Client: The site on my target, a DUF4325 domain-containing protein from Methanosarcina, features a tyrosine right beside a phenylalanine, two aromatic rings on one helix.
The target sequence is: MGILTEERVKINVFETVGENCCVAACDGQKVYDIITAALCEDKKIEVSFADVNELTPAFLNSAIGQLYGCFPAEQIESSLLFTDISEEDEIILKRVIERAKTYFEHAYLCRKALKDVLGGEEDA
My starting minibinder is: MTFEEFERIVMRRGERLVRARGFSEQTSINAMYVLKGWVDEQEIYTEAVAERVLQDFRNFLRSIN

This is the structural model for those sequences.
């Protein structure tokens, strides 16, 4: 069951979103859903930004940042290849990833504390 | 209003929207991550902007399976 030599999923962001300005989080969710399905099957993924003229943190948070809440960073980074991305957009992507890692560590701790006060304590 | 007040309002109302959807804990955490990113990108801190962000957030939540 541990053979990982198989299929590579290629995602063209422009074709997936249907436009060349990738600014909406709900469009990022479309990309995220494809990536998560592939990661669950232990596939490698190429994400191409060809013909994408504008990328925002909002889009990248949804499409890529969310992955860090569901998968180990090691798996994400060994499985995903980003292609056709400009230097400026790559800087945005790196910032998104850094903030995602920090957020999910902090958010987990905050939700656990709140859950102990509101969810677990109210019935006890 | 200040950024801190704006953030508090948007994030609290966003959390209520997420809870109303009945998502798993992980999906809820991810959704709040997306909203926080939108809040951090805002330059104007008004009730009108908060309402627009939350409406976009409702649309985003409908896109989650």
């Amino acid at each position: 069951m541990g053979i990982l030599t198989e299929e590579r999923v290629k995602i063209n962001v422009f074709e997936t979103v249907g436009e060349n300005c990738c600014v909406a989080a709900c469009d990022g969710q479309k990309v995220y859903d494809i990536i998560t399905a592939a990661l669950c099957e232990d596939k490698k993924i190429e994400v191409s930004f060809a013909d994408v003229n504008e990328l925002t943190p909002a889009f990248l948070n949804s499409a890529i940042g969310q992955l860090y809440g569901c998968f180990p960073a090691e798996q994400i980074e060994s499985s995903l290849l980003f292609t056709d991305i400009s230097e400026e957009d790559e800087i945005i992507l790196k910032r998104v990833i850094e903030r995602a890692k920090t957020y999910f560590e902090h958010a987990y701790l905050c939700r656990k504390a709140l859950k102990d006060v509101l969810g677990g304590e109210e019935d006890a | 209003m200040t950024f801190e007040e704006f953030e508090r309002i948007v994030m609290r109302r966003g959390e209520r929207l997420v809870r109303a959807r009945g998502f798993s804990e992980q999906t809820s955490i991810n959704a709040m991550y997306v909203l926080k990113g939108w809040v951090d990108e805002q330059e104007i801190y008004t009730e009108a902007v908060a309402e627009r962000v939350l409406q976009d957030f409702r649309n985003f939540l409908r896109s989650i399976n």

Consultant: Every structure and outcome here comes from a computer model, and none from a laboratory measurement. Changes are always to the binder, and each variant is compared with the baseline, the best design so far. The starting design has no reliable placement on the target.

Client: Would a variant with F60Y, in helix 3, and I64L, in the tail, be preferred over the baseline?

Consultant: No, predicted binding is about the same, so the baseline stays. Adding a hydroxyl to one side chain and moving a branch on the other leaves the placement just as uncertain.

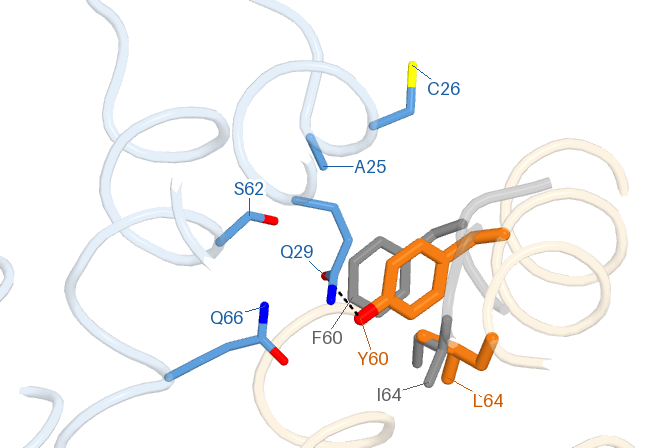
F60Y and I64L near target A25, C26 and Q29, with old side chains gray, new ones orange and target residues blue. Dashes in these pictures mark polar contacts in a single prediction; some don't hold up in repeat predictions, and the text doesn't count them.

Client: Give me a call on Y33T, in helix 2, with I64L: keep, cut or indifferent?

Consultant: Cut; predicted binding worsens. Threonine offers far less surface than tyrosine, which may matter, but neither design settles into a position that could explain the loss.

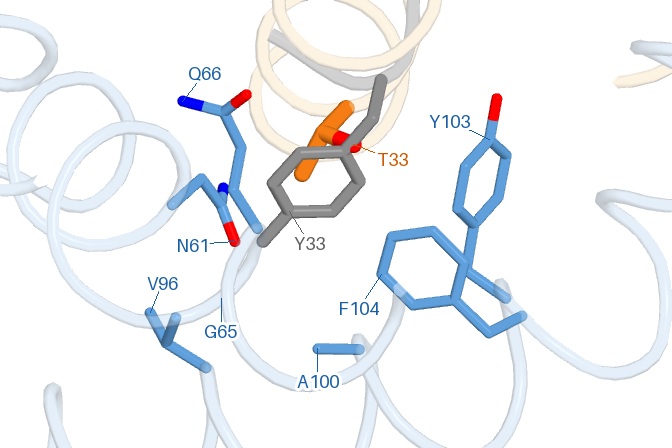
Y33T with target N61, Y103 and F104.

Client: I'm thinking about E25L and V34E, both in helix 2. Worth it?

Consultant: Probably not; binding is predicted to fall. One charge goes and another replaces a nonpolar side chain. With no dependable contacts, the cause stays open.

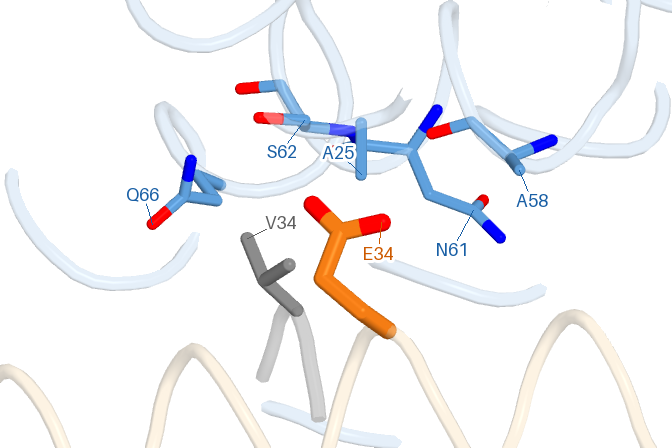
V34E with target N61, S62 and Q66.

Client: Do Q26E and N30W, a turn apart on helix 2, strengthen binding?

Consultant: No, it is expected to weaken. Two neutral amides become an acid and a bulky ring, and the model still cannot place the binder with confidence.

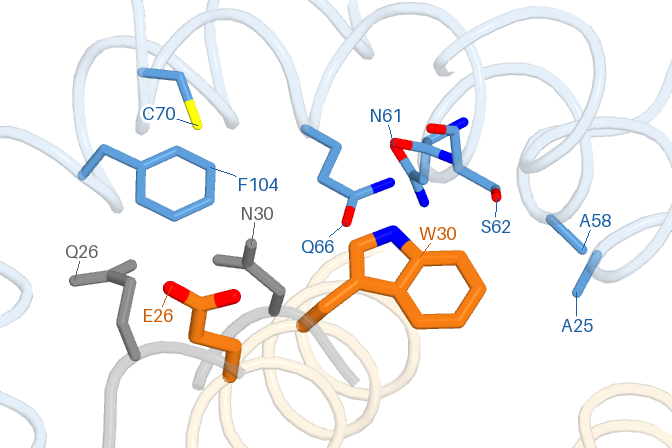
N30W and Q26E near target Q66, C70 and F104.

Client: I'm deciding whether to order V34L alone. Better or worse?

Consultant: Better, by the prediction, and it becomes the baseline. The binder now has a defined position, with L34 resting against target N61 and S62. Leucine reaches farther than valine, which plausibly helps seat helix 2.

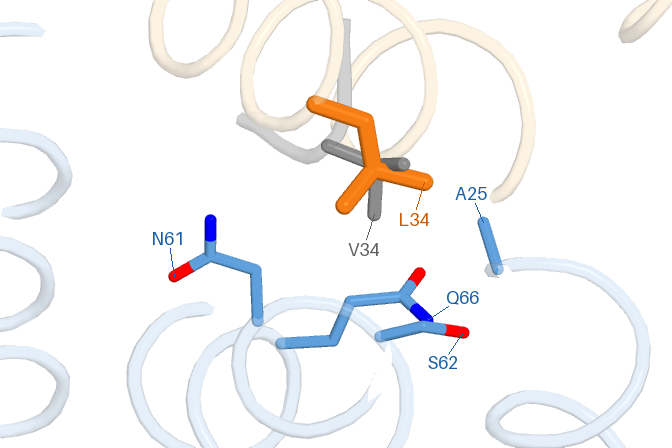
V34L with target N61, S62 and Q66.

Client: Suppose Q26L and N30L were present. Would this become a poorer binder?

Consultant: Yes, far poorer in the model. Binder Q26 lies against target C70, while binder N30 grazes target Y32, Q66, C70 and F104. With both leucines, the placement becomes unreliable. This partly polar patch may need hydrogen-bonding groups, though I can't separate the two changes.

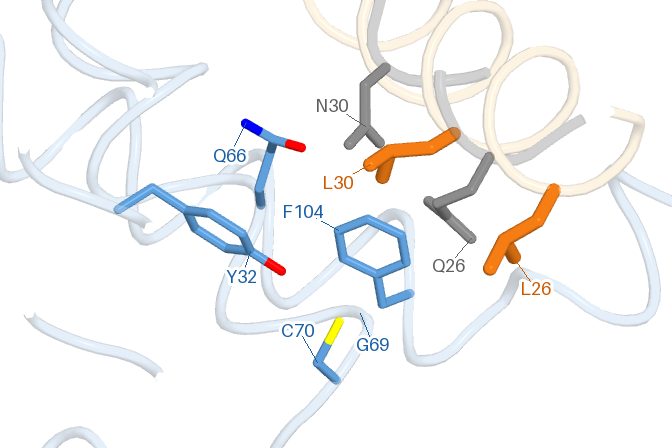
N30L and Q26L near target Y32, Q66 and C70.

Client: Would Y33L be preferred over the baseline?

Consultant: No, the baseline is predicted to bind better. Binder Y33 hydrogen-bonds to target N61 and nestles among G65, Q66, A100, Y103 and F104. The leucine variant has no settled position. Small glycine and alanine residues leave room for a ring, and leucine probably fills it poorly.

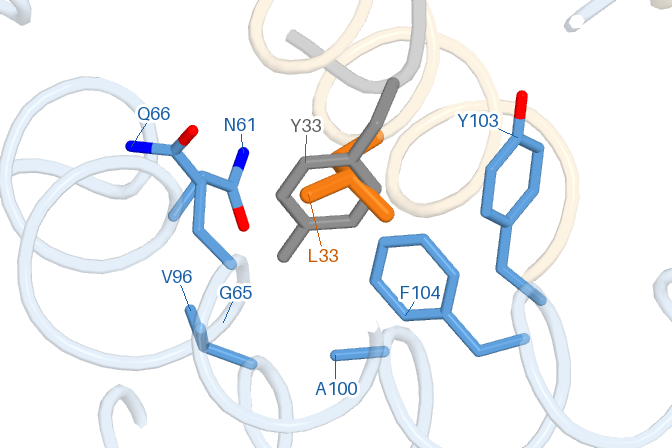
Y33L with target N61, G65, A100 and Y103.

Client: Keep or cut R19K, in helix 1, with E41D, in helix 2?

Consultant: Keep both as the new baseline; predicted binding improves. Position 19 makes no lasting target contact either way, and the shorter D41 only brushes target P57 and R99, where E41 had no regular partner. Elsewhere, binder E25 gains a salt bridge to target R111, and binder Y33 a backbone hydrogen bond with target Y103. Both changes preserve charge, so the benefit may be indirect, and neither can take sole credit.

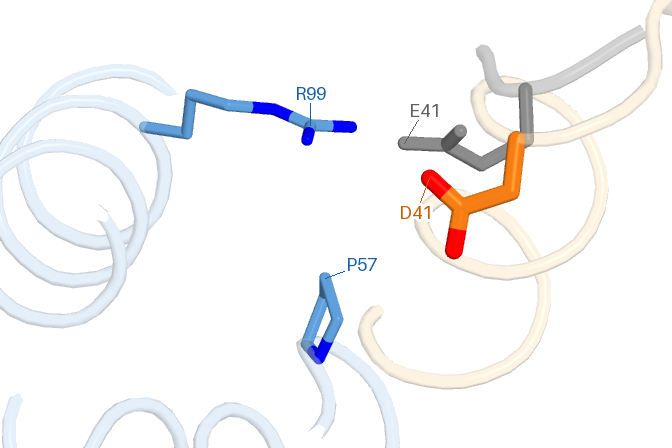
E41D with target P57 and R99.

Client: Is F60H worth it?

Consultant: Probably not; a drop in binding is predicted. Binder F60 leans on target A25 and Q29, whereas histidine just skims Q29. The salt bridge to target R111 also goes, along with binder Q26's contact with target C70 and binder N30's hydrogen bond to target Y32. A smaller, more polar ring seems to brace the interface less well.

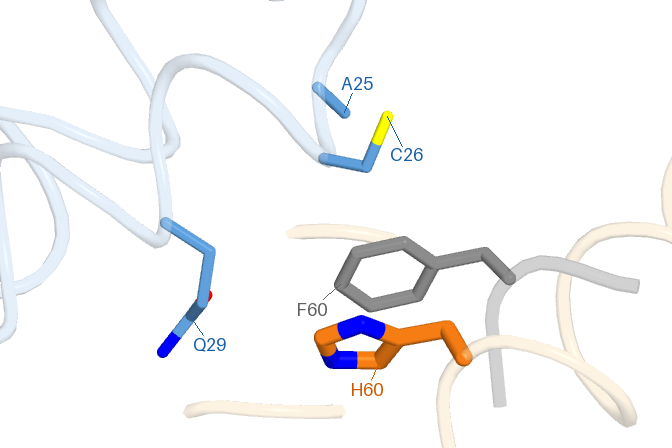
F60H with target A25, C26 and Q29.

Client: Does L34V together with F60H strengthen binding?

Consultant: No, predicted binding gets much weaker. In the baseline, L34 covers target N61, S62 and Q66, and F60 covers target A25 and Q29. Shrinking both leaves no trustworthy placement, perhaps because two helices lose support at once.

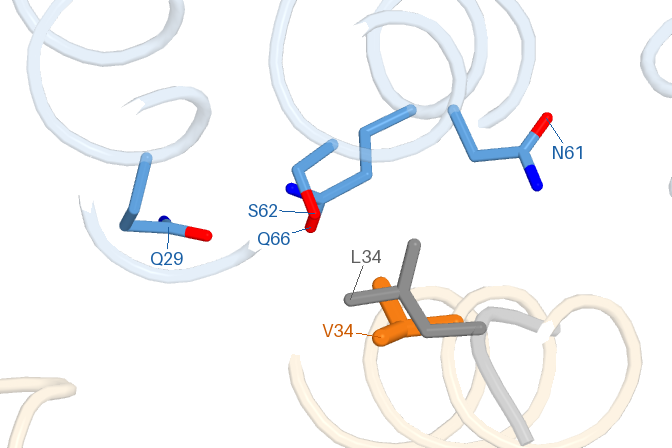
L34V with target N61, S62 and Q66.

Client: If I order E25I with Y33K, is that better or worse?

Consultant: Far worse, according to the prediction. Isoleucine cannot keep binder E25's salt bridge to target R111, and lysine puts a flexible, charged chain where the ring sits beside target Y103 and F104. Either could account for the model no longer settling on a position.

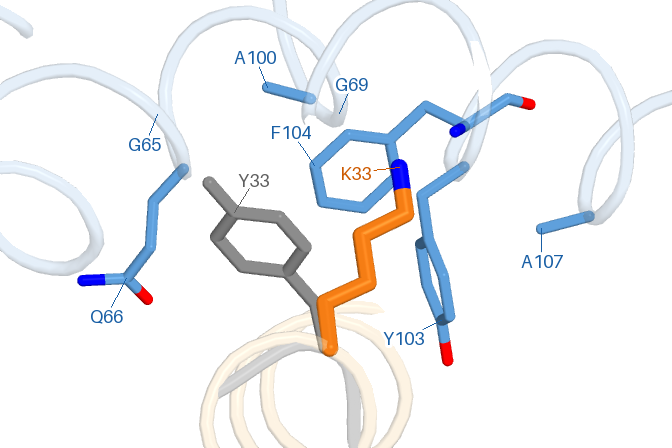
Y33K, overlaid on the baseline's pose, with target A100, Y103 and F104.

Client: Suppose only L34V were present. A poorer binder?

Consultant: Yes, a poorer one is expected. Valine keeps the contact with target Q66 but loses N61 and S62. In this setting, leucine's extra reach appears useful.

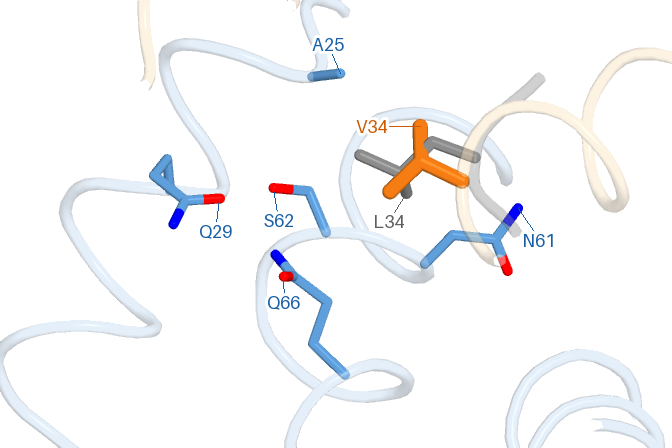
L34V with target N61, S62 and Q66.

Client: Would K36A, in helix 2, with I64V be preferred?

Consultant: No, the prediction favors the baseline. Binder K36 lies against target Y103, which alanine hardly reaches. Binder I64 touches target Q29, while valine has no consistent partner. Both changes trim away hydrocarbon surface, a likely reason for the loss.

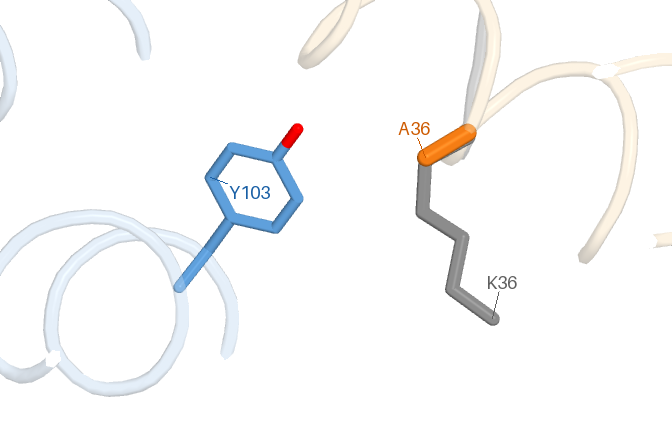
K36A with target Y103.

Client: What's your call on Q26S with F60Y?

Consultant: Cut; computed binding worsens. Binder Q26 hydrogen-bonds to the backbone of target G69 and touches C70; serine, probably too short, does neither. Y60 retains target A25 but loses Q29. Binder I29 gains packing and a backbone hydrogen bond with target Y103, yet binder K36 loses that ring and binder N30 loses its bond to target Y32.

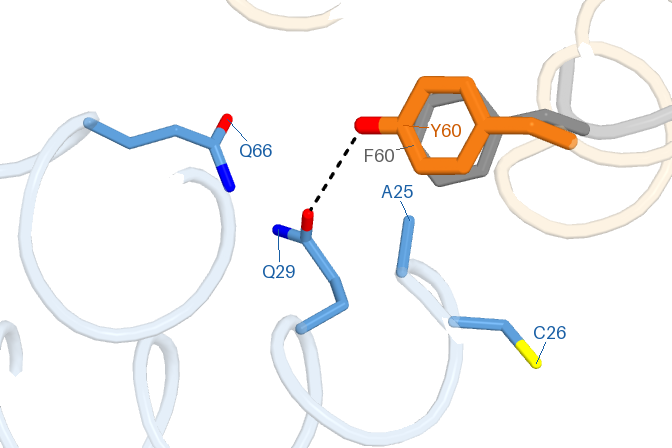
F60Y with target A25 and Q29.

Client: I'm considering D40N, late in helix 2. Worth it?

Consultant: Probably not; binding is predicted to decline. Binder D40 sits against target R99 and forms a salt bridge with it. Asparagine is similar in size but neutral, and only grazes the arginine. Binder D41 gains contact with target P57, apparently too little to replace the charge pair.

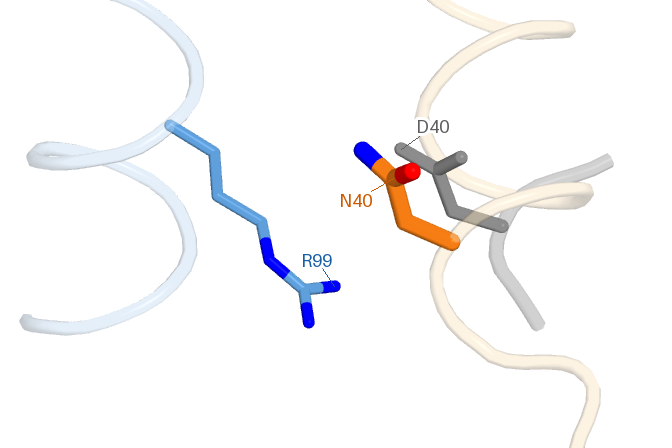
D40N with target R99.

Client: Do Q26T and Y33L strengthen binding?

Consultant: No, modelled binding weakens, and the binder sits differently. T26 gives up target G69 and C70 for glancing contact with Q29 and Q66. L33 still meets target N61, G65, A100 and Y103, but loses Q66, F104 and both of the tyrosine's hydrogen bonds. The shorter side chains seem unable to hold the earlier arrangement.

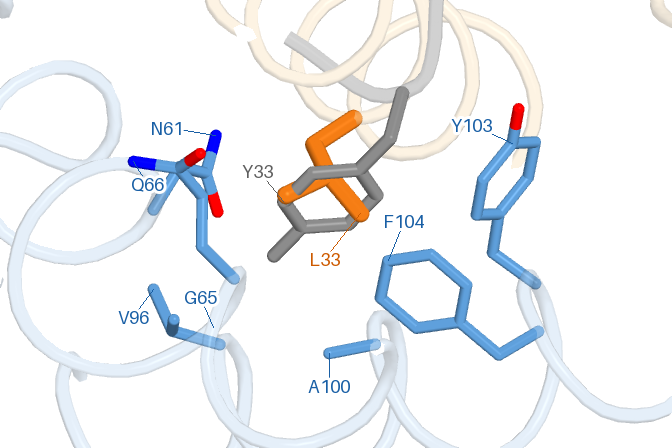
Y33L with target N61, Q66, Y103 and F104.

Client: Would an order of K36Y with S63R, in helix 3, bind better or worse?

Consultant: Worse, in the prediction. Tyrosine touches target Y103 just as lysine does, and arginine presses on target C26, which serine only brushes. Those contacts don't explain the drop.

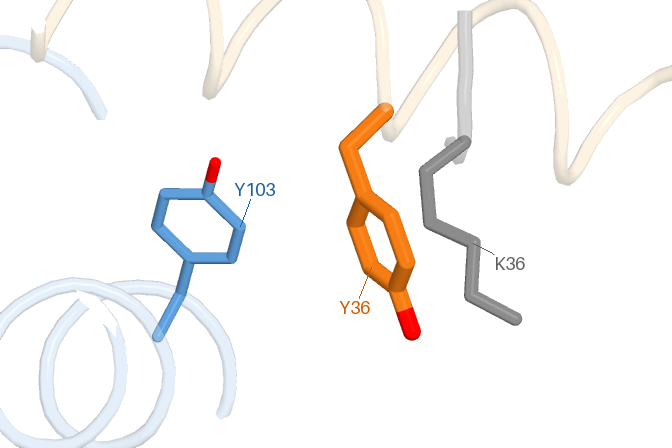
K36Y with target Y103.

Client: Suppose Y33F and F60Y were present. Would the binder be poorer?

Consultant: Yes, it is predicted to be. F33 keeps the ring's packing and the backbone bond with target Y103, but without a hydroxyl it loses the hydrogen bond to target N61. Y60 stays on target A25 and trades packing against Q29 for a hydrogen bond. The lost N61 bond is a reasonable suspect, though either change could contribute.

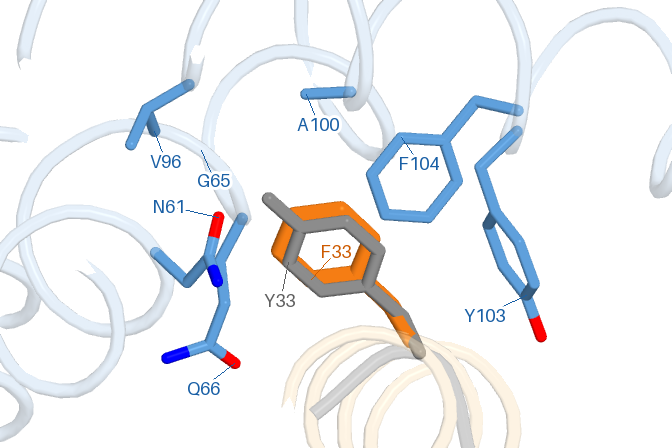
Y33F with target N61, Y103 and F104.

Client: Would L34V with W38L, a turn farther along helix 2, be preferred?

Consultant: Yes, it is predicted to bind far better, and both changes are kept. V34 again touches only target Q66. Binder W38 rests on target A25, whereas L38 merely skims A58. The new contacts come from helix 3: binder N59 reaches target C26, and binder F60 adds C26 and Q66. Since L34V alone is unfavorable on this same baseline, W38L makes the difference, at least alongside valine. Removing the bulky tryptophan may let helix 3 settle closer.

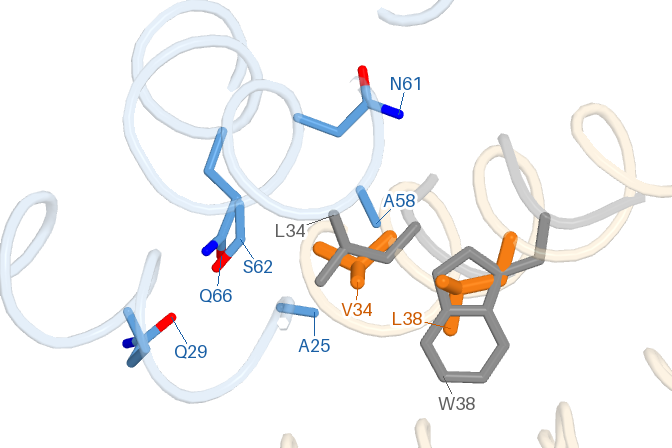
L34V and W38L with target A25, A58 and Q66.

Client: Which design comes out best overall?

Consultant: That last variant, with a confidently modelled interface and far better predicted binding than the start. It carries R19K, W38L and E41D, with position 34 back at valine.
Its sequence is: MTFEEFERIVMRRGERLVKARGFSEQTSINAMYVLKGLVDDQEIYTEAVAERVLQDFRNFLRSIN

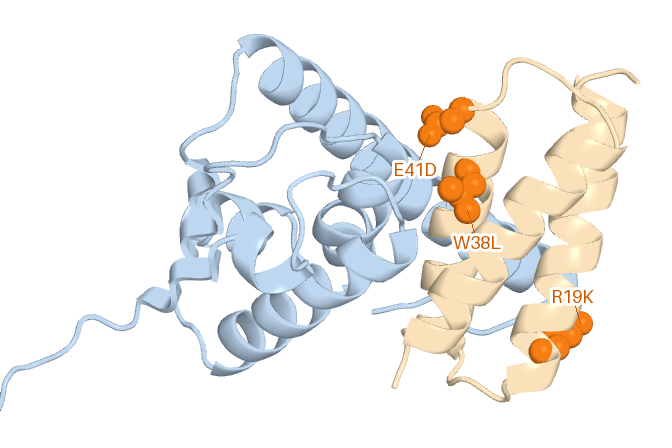
The whole final complex, with the target pale blue, the binder pale orange and side chains that differ from the start as orange spheres.

Client: So what does this target want from a binder?

Consultant: The predictions favor a helix anchored by tyrosine at binder position 33, with its ring among target G65, Q66, A100, Y103 and F104 and a hydrogen bond to N61. Around it, they favor amides at binder 26 and 30, bonding to the target's G69 backbone and Y32, and lysine at 36 against target Y103. Binder I29, never varied, adds nonpolar contact with target F104 and R111.

On helix 3, they favor phenylalanine at 60, covering target A25, C26, Q29 and Q66, with binder N59 and S63 also meeting C26. Acids at binder 25 and 40 pair with target R111 and R99 in the preceding baseline, though neither pairing appears among the final contacts.

The predictions argue against losing the ring at 33, replacing the amides at 26 and 30, putting histidine at 60 or neutralizing D40. Binder positions 34 and 38 are best chosen together: leucine is favored at 34 while tryptophan occupies 38, but valine at 34 with leucine at 38 gives the strongest predicted binding.